# Fitting an antibody to an exposed strand edge

An exposed strand poses a chemical problem: a binder must satisfy its backbone hydrogen bonds while accommodating hydrophobic and charged side chains close together. Here the target was a gamma-butyrobetaine hydroxylase-like N-terminal domain-containing protein from an Acidobacteriota bacterium, and the binder was an antibody Fv.

Target sequence: MKPARIEIFPSGELGIVWEDGHESFYPGKDLRCQCRCALCVDEATGRKILDDARVPGDVRPARADPVGNYGINIAFSDGHSTGIYANRWLREHCPCGGPH

Starting antibody: VH: EVQLVESGGGLVQPGGSLRLSCAASGFTIDRDLIHWVRQAPGKGLEWVASIFLRTGFTSYADSVKGRFTISADTSKNTAYLQMNSLRAEDTAVYYCARDLTVTTGDGVTVYGVGLDYWGQGTLVTVSS VL: DIQMTQSPSSLSASVGDRVTITCRASQSISDFLAWYQQKPGKAPKLLIYSASTLQSGVPSRFSGSRSGTDFTLTISSLQPEDFATYYCQQVYRLPWTFGQGTKVEIK

All structures and binding outcomes were predictions, with no experimental measurements behind them. H: and L: mark the antibody's heavy and light chains, each numbered sequentially; unprefixed residues belong to the target. The parent sequence was the best design at each point.

## H:D106V

H:D106, in CDR-H3, lay against P66 and near the like-charged D65. With valine, computed binding went up, and the design became the parent sequence. Valine kept the proline contact, and probably helped by removing the repulsion.

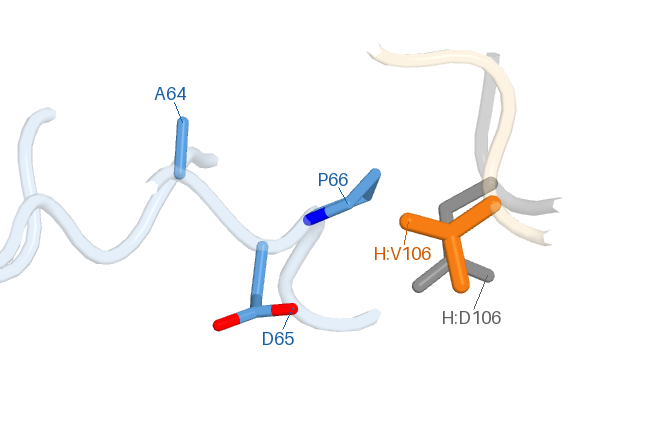
H:D106V beside A64, D65 and P66, with the old side chain gray, the new one orange and target residues blue. In every panel, a dashed line is a polar contact in that particular model; only those that persist from model to model count as bonds in the text.

## H:V110I

H:V110 only grazed I8. Isoleucine ranked about the same and was not kept. It met I8 more fully, but the extra methylene apparently added little.

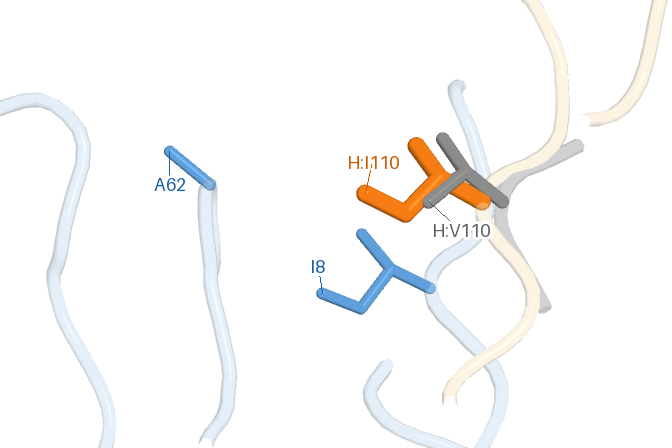
H:V110I with I8 and A62.

## H:F57Y/H:V108L

H:F57, in CDR-H2, rested on S11, while H:V108 nestled among I6, I8 and A64. The pair ranked far worse and was dropped. Both new residues kept those partners, and H:G107 gained a backbone hydrogen bond to I6, so the contacts did not explain the loss.

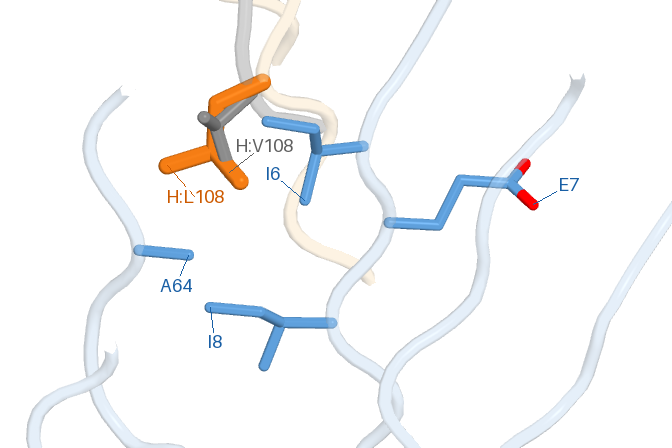
H:V108L among I6, E7, I8 and A64.

## H:F57S

This replacement removed the ring that covered S11. Computed binding was essentially unchanged, and the parent sequence stayed. Serine merely brushed S11 and E13, suggesting that the ring contributed little.

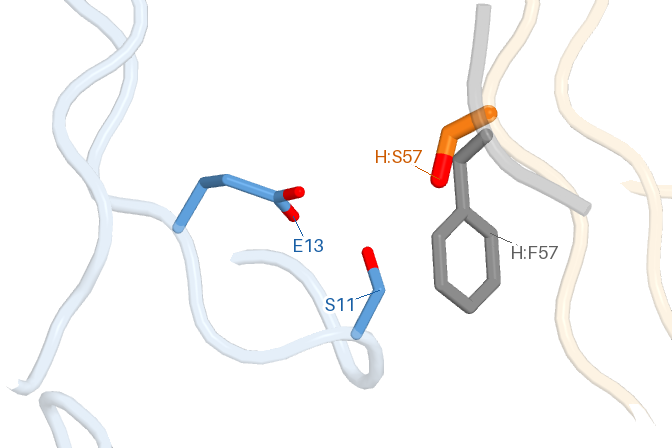
H:F57S near S11 and E13.

## H:V108R

Arginine replaced the valine touching I6, I8 and A64. The design was far less likely to bind, by the model, and was discarded. No reliable pose emerged; a long, charged side chain probably could not fit this hydrophobic patch.

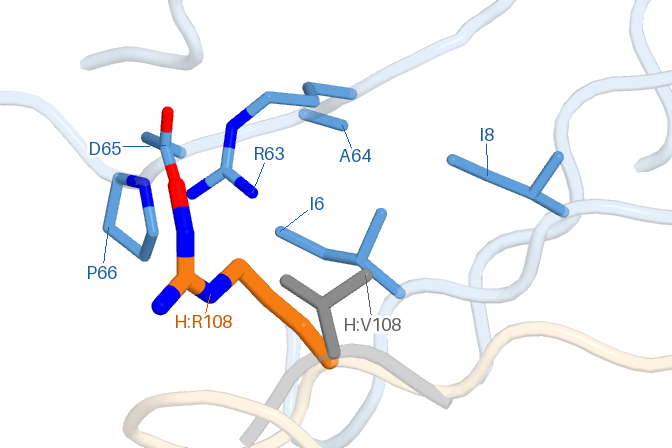
H:V108R with I6, I8 and R63 through P66.

## H:T55R/H:G107L

H:T55 touched F25, and H:G107 skimmed R5 and I6. The predicted effect was positive, and both replacements were carried forward.

Arginine lay across F9 and F25, aromatic rings that suit its long chain and flat cationic tip. Leucine took over the P66 contact from H:V106 and formed a backbone hydrogen bond to I6. H:V108 lost I8, while L:Q27 and L:Y92 gained hydrogen bonds to D58. Either replacement could have driven the improvement.

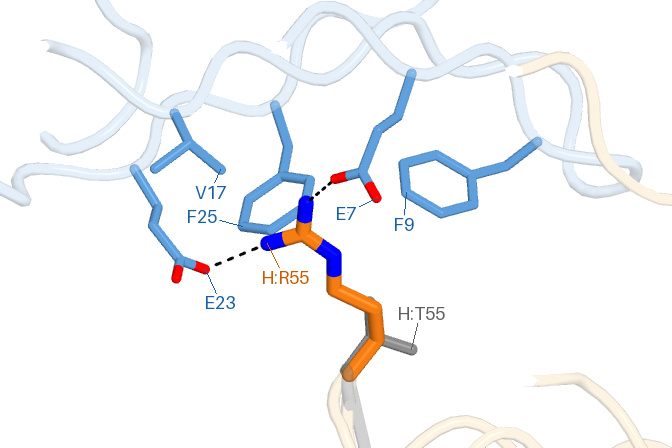
H:T55R near E7, F9, E23 and F25, with the old binder laid onto the new pose.

## H:R54Y/H:Y111L

H:R54 formed a salt bridge with E7, though close to the positive R5. H:Y111 hydrogen-bonded to E7, lay against E7 and F9, and paired with the I8 backbone. Computed binding went down, so neither replacement stayed.

H:Y54 reached F9, F25 and E23, and H:L111 retained F9 and the backbone bond. Both had lost E7, a plausible cause of the decline.

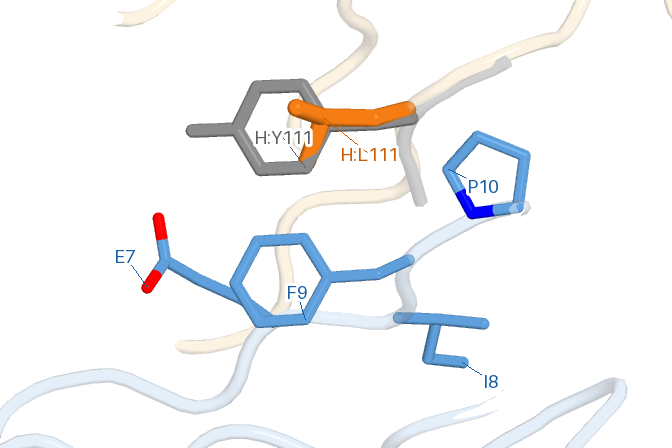
H:Y111L beside E7, I8, F9 and P10.

## H:T109S/H:Y111F

H:T109 made backbone hydrogen bonds with I6 and I8, and H:Y111 offered its hydroxyl to E7. The predicted effect was neutral, leaving the parent sequence in place. The backbone bonds survived and phenylalanine still covered E7 and F9, so the hydroxyl appeared dispensable.

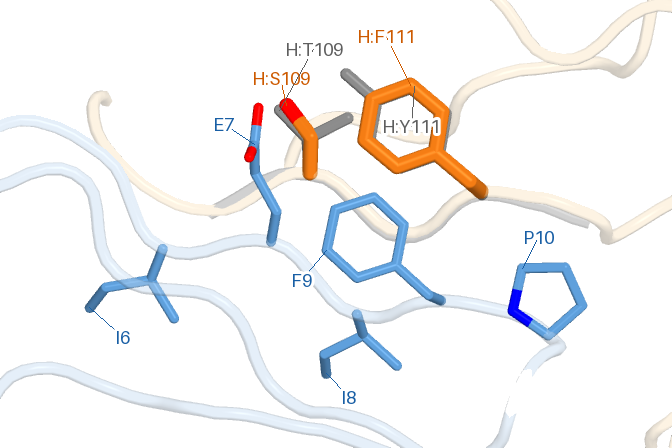
H:T109S/H:Y111F along I6 through P10.

## H:R55T/H:L107G/H:V110L

H:R55 spanned F9 and F25, H:L107 engaged I6 and P66, and H:V110 touched I8. These two reversions plus a leucine ranked far worse and were rejected.

Threonine lost F9, glycine made little contact, and two light-chain hydrogen bonds to D58 disappeared, although H:L110 still met I8. Undoing the earlier gain probably explained part of the drop; leucine's different branching may have added to it.

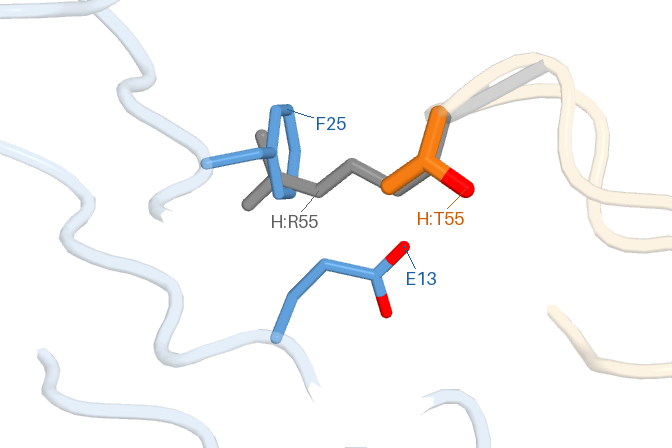
H:R55T near E13 and F25, with the old binder laid onto the new pose.

## H:R54H/H:R55H/H:Y111N

H:R54 and H:Y111 held E7, while H:R55 covered F9 and F25. The design was less likely to bind, by the model, and was set aside.

H:H54 hydrogen-bonded to E23, H:H55 kept both rings, and H:N111 retained F9 and added a hydrogen bond to the I8 backbone. Again the E7 contacts vanished, which may have mattered, as may the weaker hold of L:Y92 on D58.

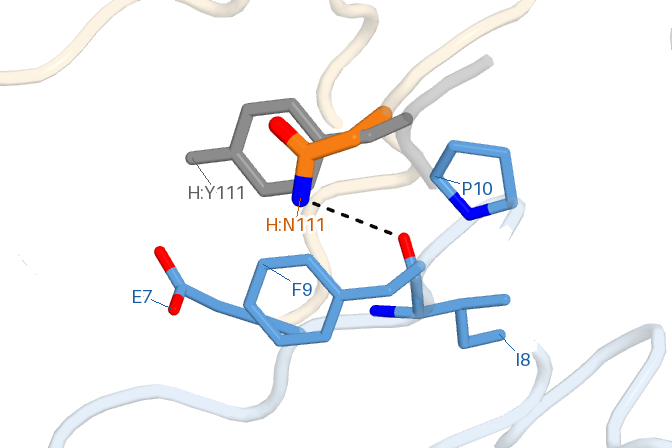
H:Y111N beside E7, I8, F9 and P10.

## H:V108W

In this parent sequence, H:V108 contacted I6 and A64. With tryptophan, computed binding fell sharply, and valine stayed. The indole reached I8, A62, R63 and A64 but left I6, suggesting that it was too bulky to sit where valine had.

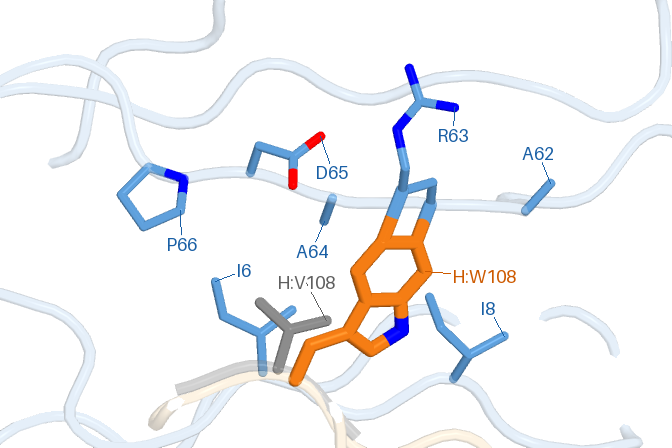
H:V108W with I6, I8 and A62 through P66.

## H:L107Y/H:V108F/H:G112Y

H:L107 engaged I6 and P66, H:V108 touched I6 and A64, and H:G112 just reached P10. The predicted effect was strongly negative, and none was retained.

The pose shifted. H:Y107 met P3 and P66, and H:Y112 met E7 and P10, but H:F108 made only glancing contacts. H:T109 lost both backbone bonds, with H:V110 now pairing with I6. The added bulk had apparently pushed the loop out of register.

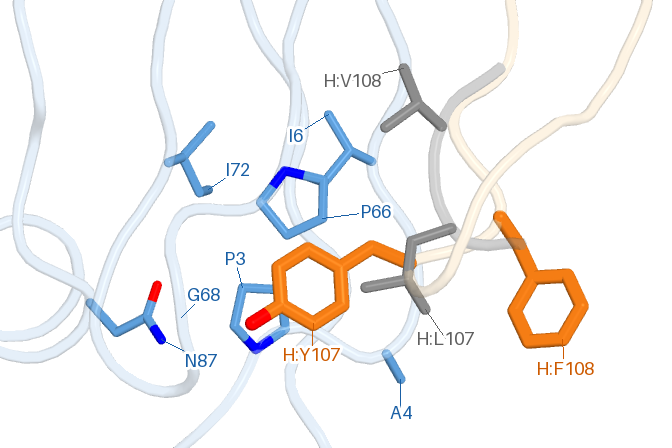
H:L107Y/H:V108F near P3, A4, I6 and P66.

## H:L107G/H:T109I/L:L94F

H:L107 contacted I6 and P66, H:T109 paired with the I6 and I8 backbone, and L:L94, in CDR-L3, grazed P10. The design ranked better and became the parent sequence.

Isoleucine kept the pairing and leaned against R5. Phenylalanine took over P10 from L:W96, offering the proline an aromatic face. With glycine restored, H:V106 regained P66 and H:V108 regained I8. Better packing was a likely reason, though no single replacement could be credited.

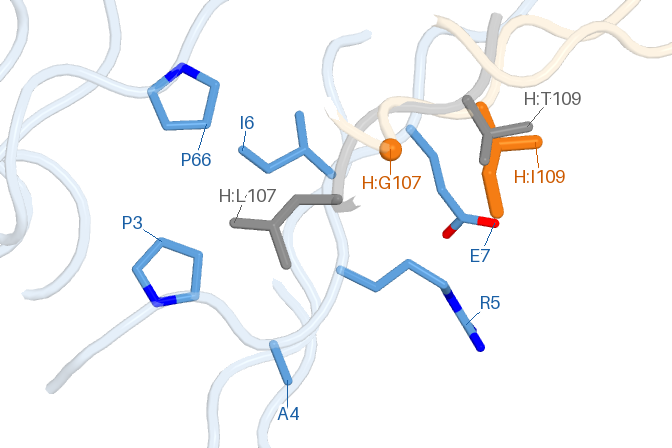
H:L107G/H:T109I beside P3 through E7 and P66.

## H:I109K

H:I109 touched R5 and paired with I6 and I8. Lysine left computed binding about level and was not adopted. The R5 contact went but both backbone bonds remained, suggesting that this position worked mainly through its main chain.

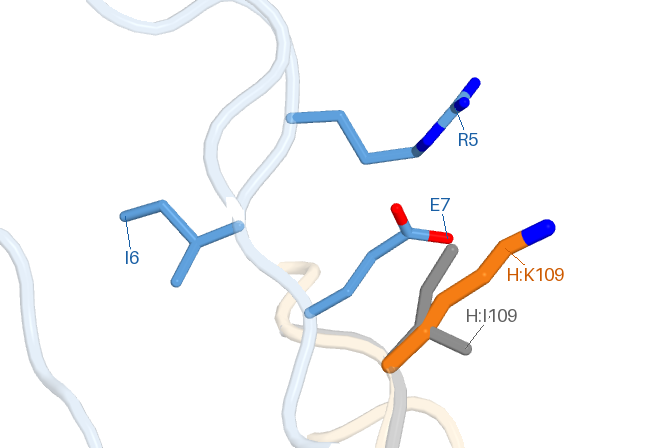
H:I109K beside R5, I6 and E7.

## H:T58I/H:V106G/L:Y92G

H:T58 had no steady target contact, and H:V106 rested on P66. L:Y92 lay against and hydrogen-bonded to D58, R60 and S77. The design ranked worse and was dropped.

H:I58 also lacked steady contact, while the glycines scarcely reached P66 and R60. Losing the tyrosine's network seemed the likeliest cause, but the replacements were not separated.

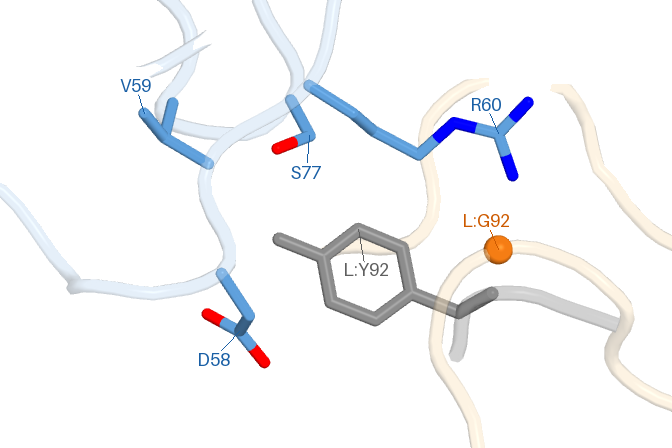
L:Y92G with D58, V59, R60 and S77.

## H:V110I/L:Q27M

H:V110 touched I8, and L:Q27, in CDR-L1, hydrogen-bonded to D58. Computed binding hardly moved, so the parent sequence stood. Isoleucine kept I8 and methionine gave up the hydrogen bond, which was apparently expendable.

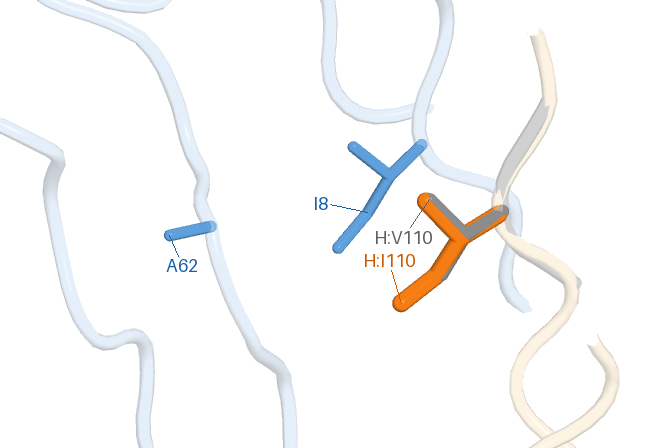
H:V110I with I8 and A62.

## H:F57K/H:G112L

H:F57 rested on S11, and H:G112 lay just within reach of P10. The pair was much less likely to bind, by the model, and was discarded.

Lysine formed a salt bridge with E13. Leucine pressed against P10, while L:F94 lost that proline and H:V108 lost I8. Since serine had been tolerated at H:57, crowding at H:112 was the stronger suspect, though unproven.

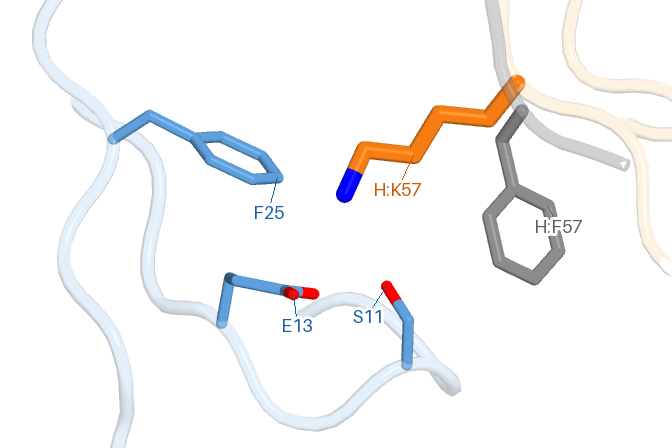
H:F57K near S11, E13 and F25.

## L:Q27Y

L:Q27 hydrogen-bonded to D58. Tyrosine ranked about the same and was not kept. It preserved that bond and added ring contact with D58, to no evident benefit.

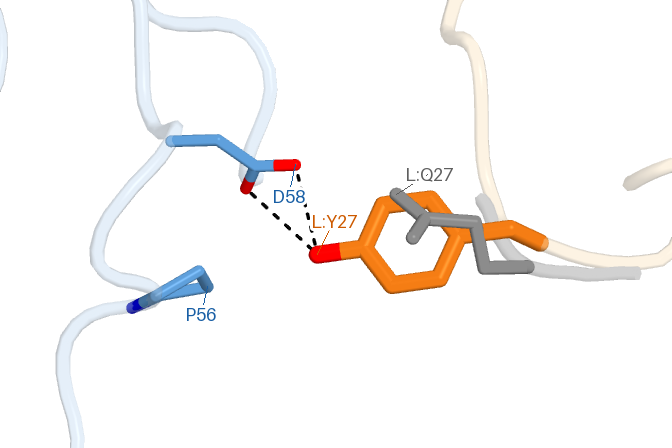
L:Q27Y beside P56 and D58.

## What the predictions favored

The best design carried H:T55R/H:D106V/H:T109I/L:L94F. It ranked far better than the starting antibody, with a confidently predicted interface.

Final sequence: VH: EVQLVESGGGLVQPGGSLRLSCAASGFTIDRDLIHWVRQAPGKGLEWVASIFLRRGFTSYADSVKGRFTISADTSKNTAYLQMNSLRAEDTAVYYCARDLTVTTGVGVIVYGVGLDYWGQGTLVTVSS VL: DIQMTQSPSSLSASVGDRVTITCRASQSISDFLAWYQQKPGKAPKLLIYSASTLQSGVPSRFSGSRSGTDFTLTISSLQPEDFATYYCQQVYRFPWTFGQGTKVEIK

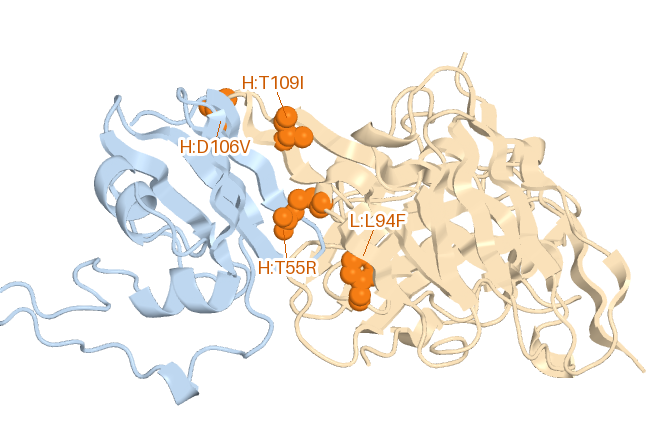
The final complex, with the target pale blue, the binder pale orange and side chains that differ from the start as orange spheres.

The predictions favored a CDR-H3 paired with the I6 and I8 backbone through H:109 and H:111, with latitude in the H:109 side chain. They favored a compact valine at H:108 against I6, I8 and A64, valine or isoleucine at H:110, an aromatic ring at H:111, and valine over aspartate at H:106 near D65.

Around that core, with evidence only from combined replacements, the model preferred H:R54 at E7, H:R55 across F9 and F25 and paired with E13, L:F94 on P10, and L:Y92 among D58, R60 and S77. H:57 and L:27 tolerated some change.

The clearest thing to avoid was bulk or charge at H:108. Designs that enlarged H:G112 or gave up the E7 contacts also ranked worse, even when they gained contacts elsewhere.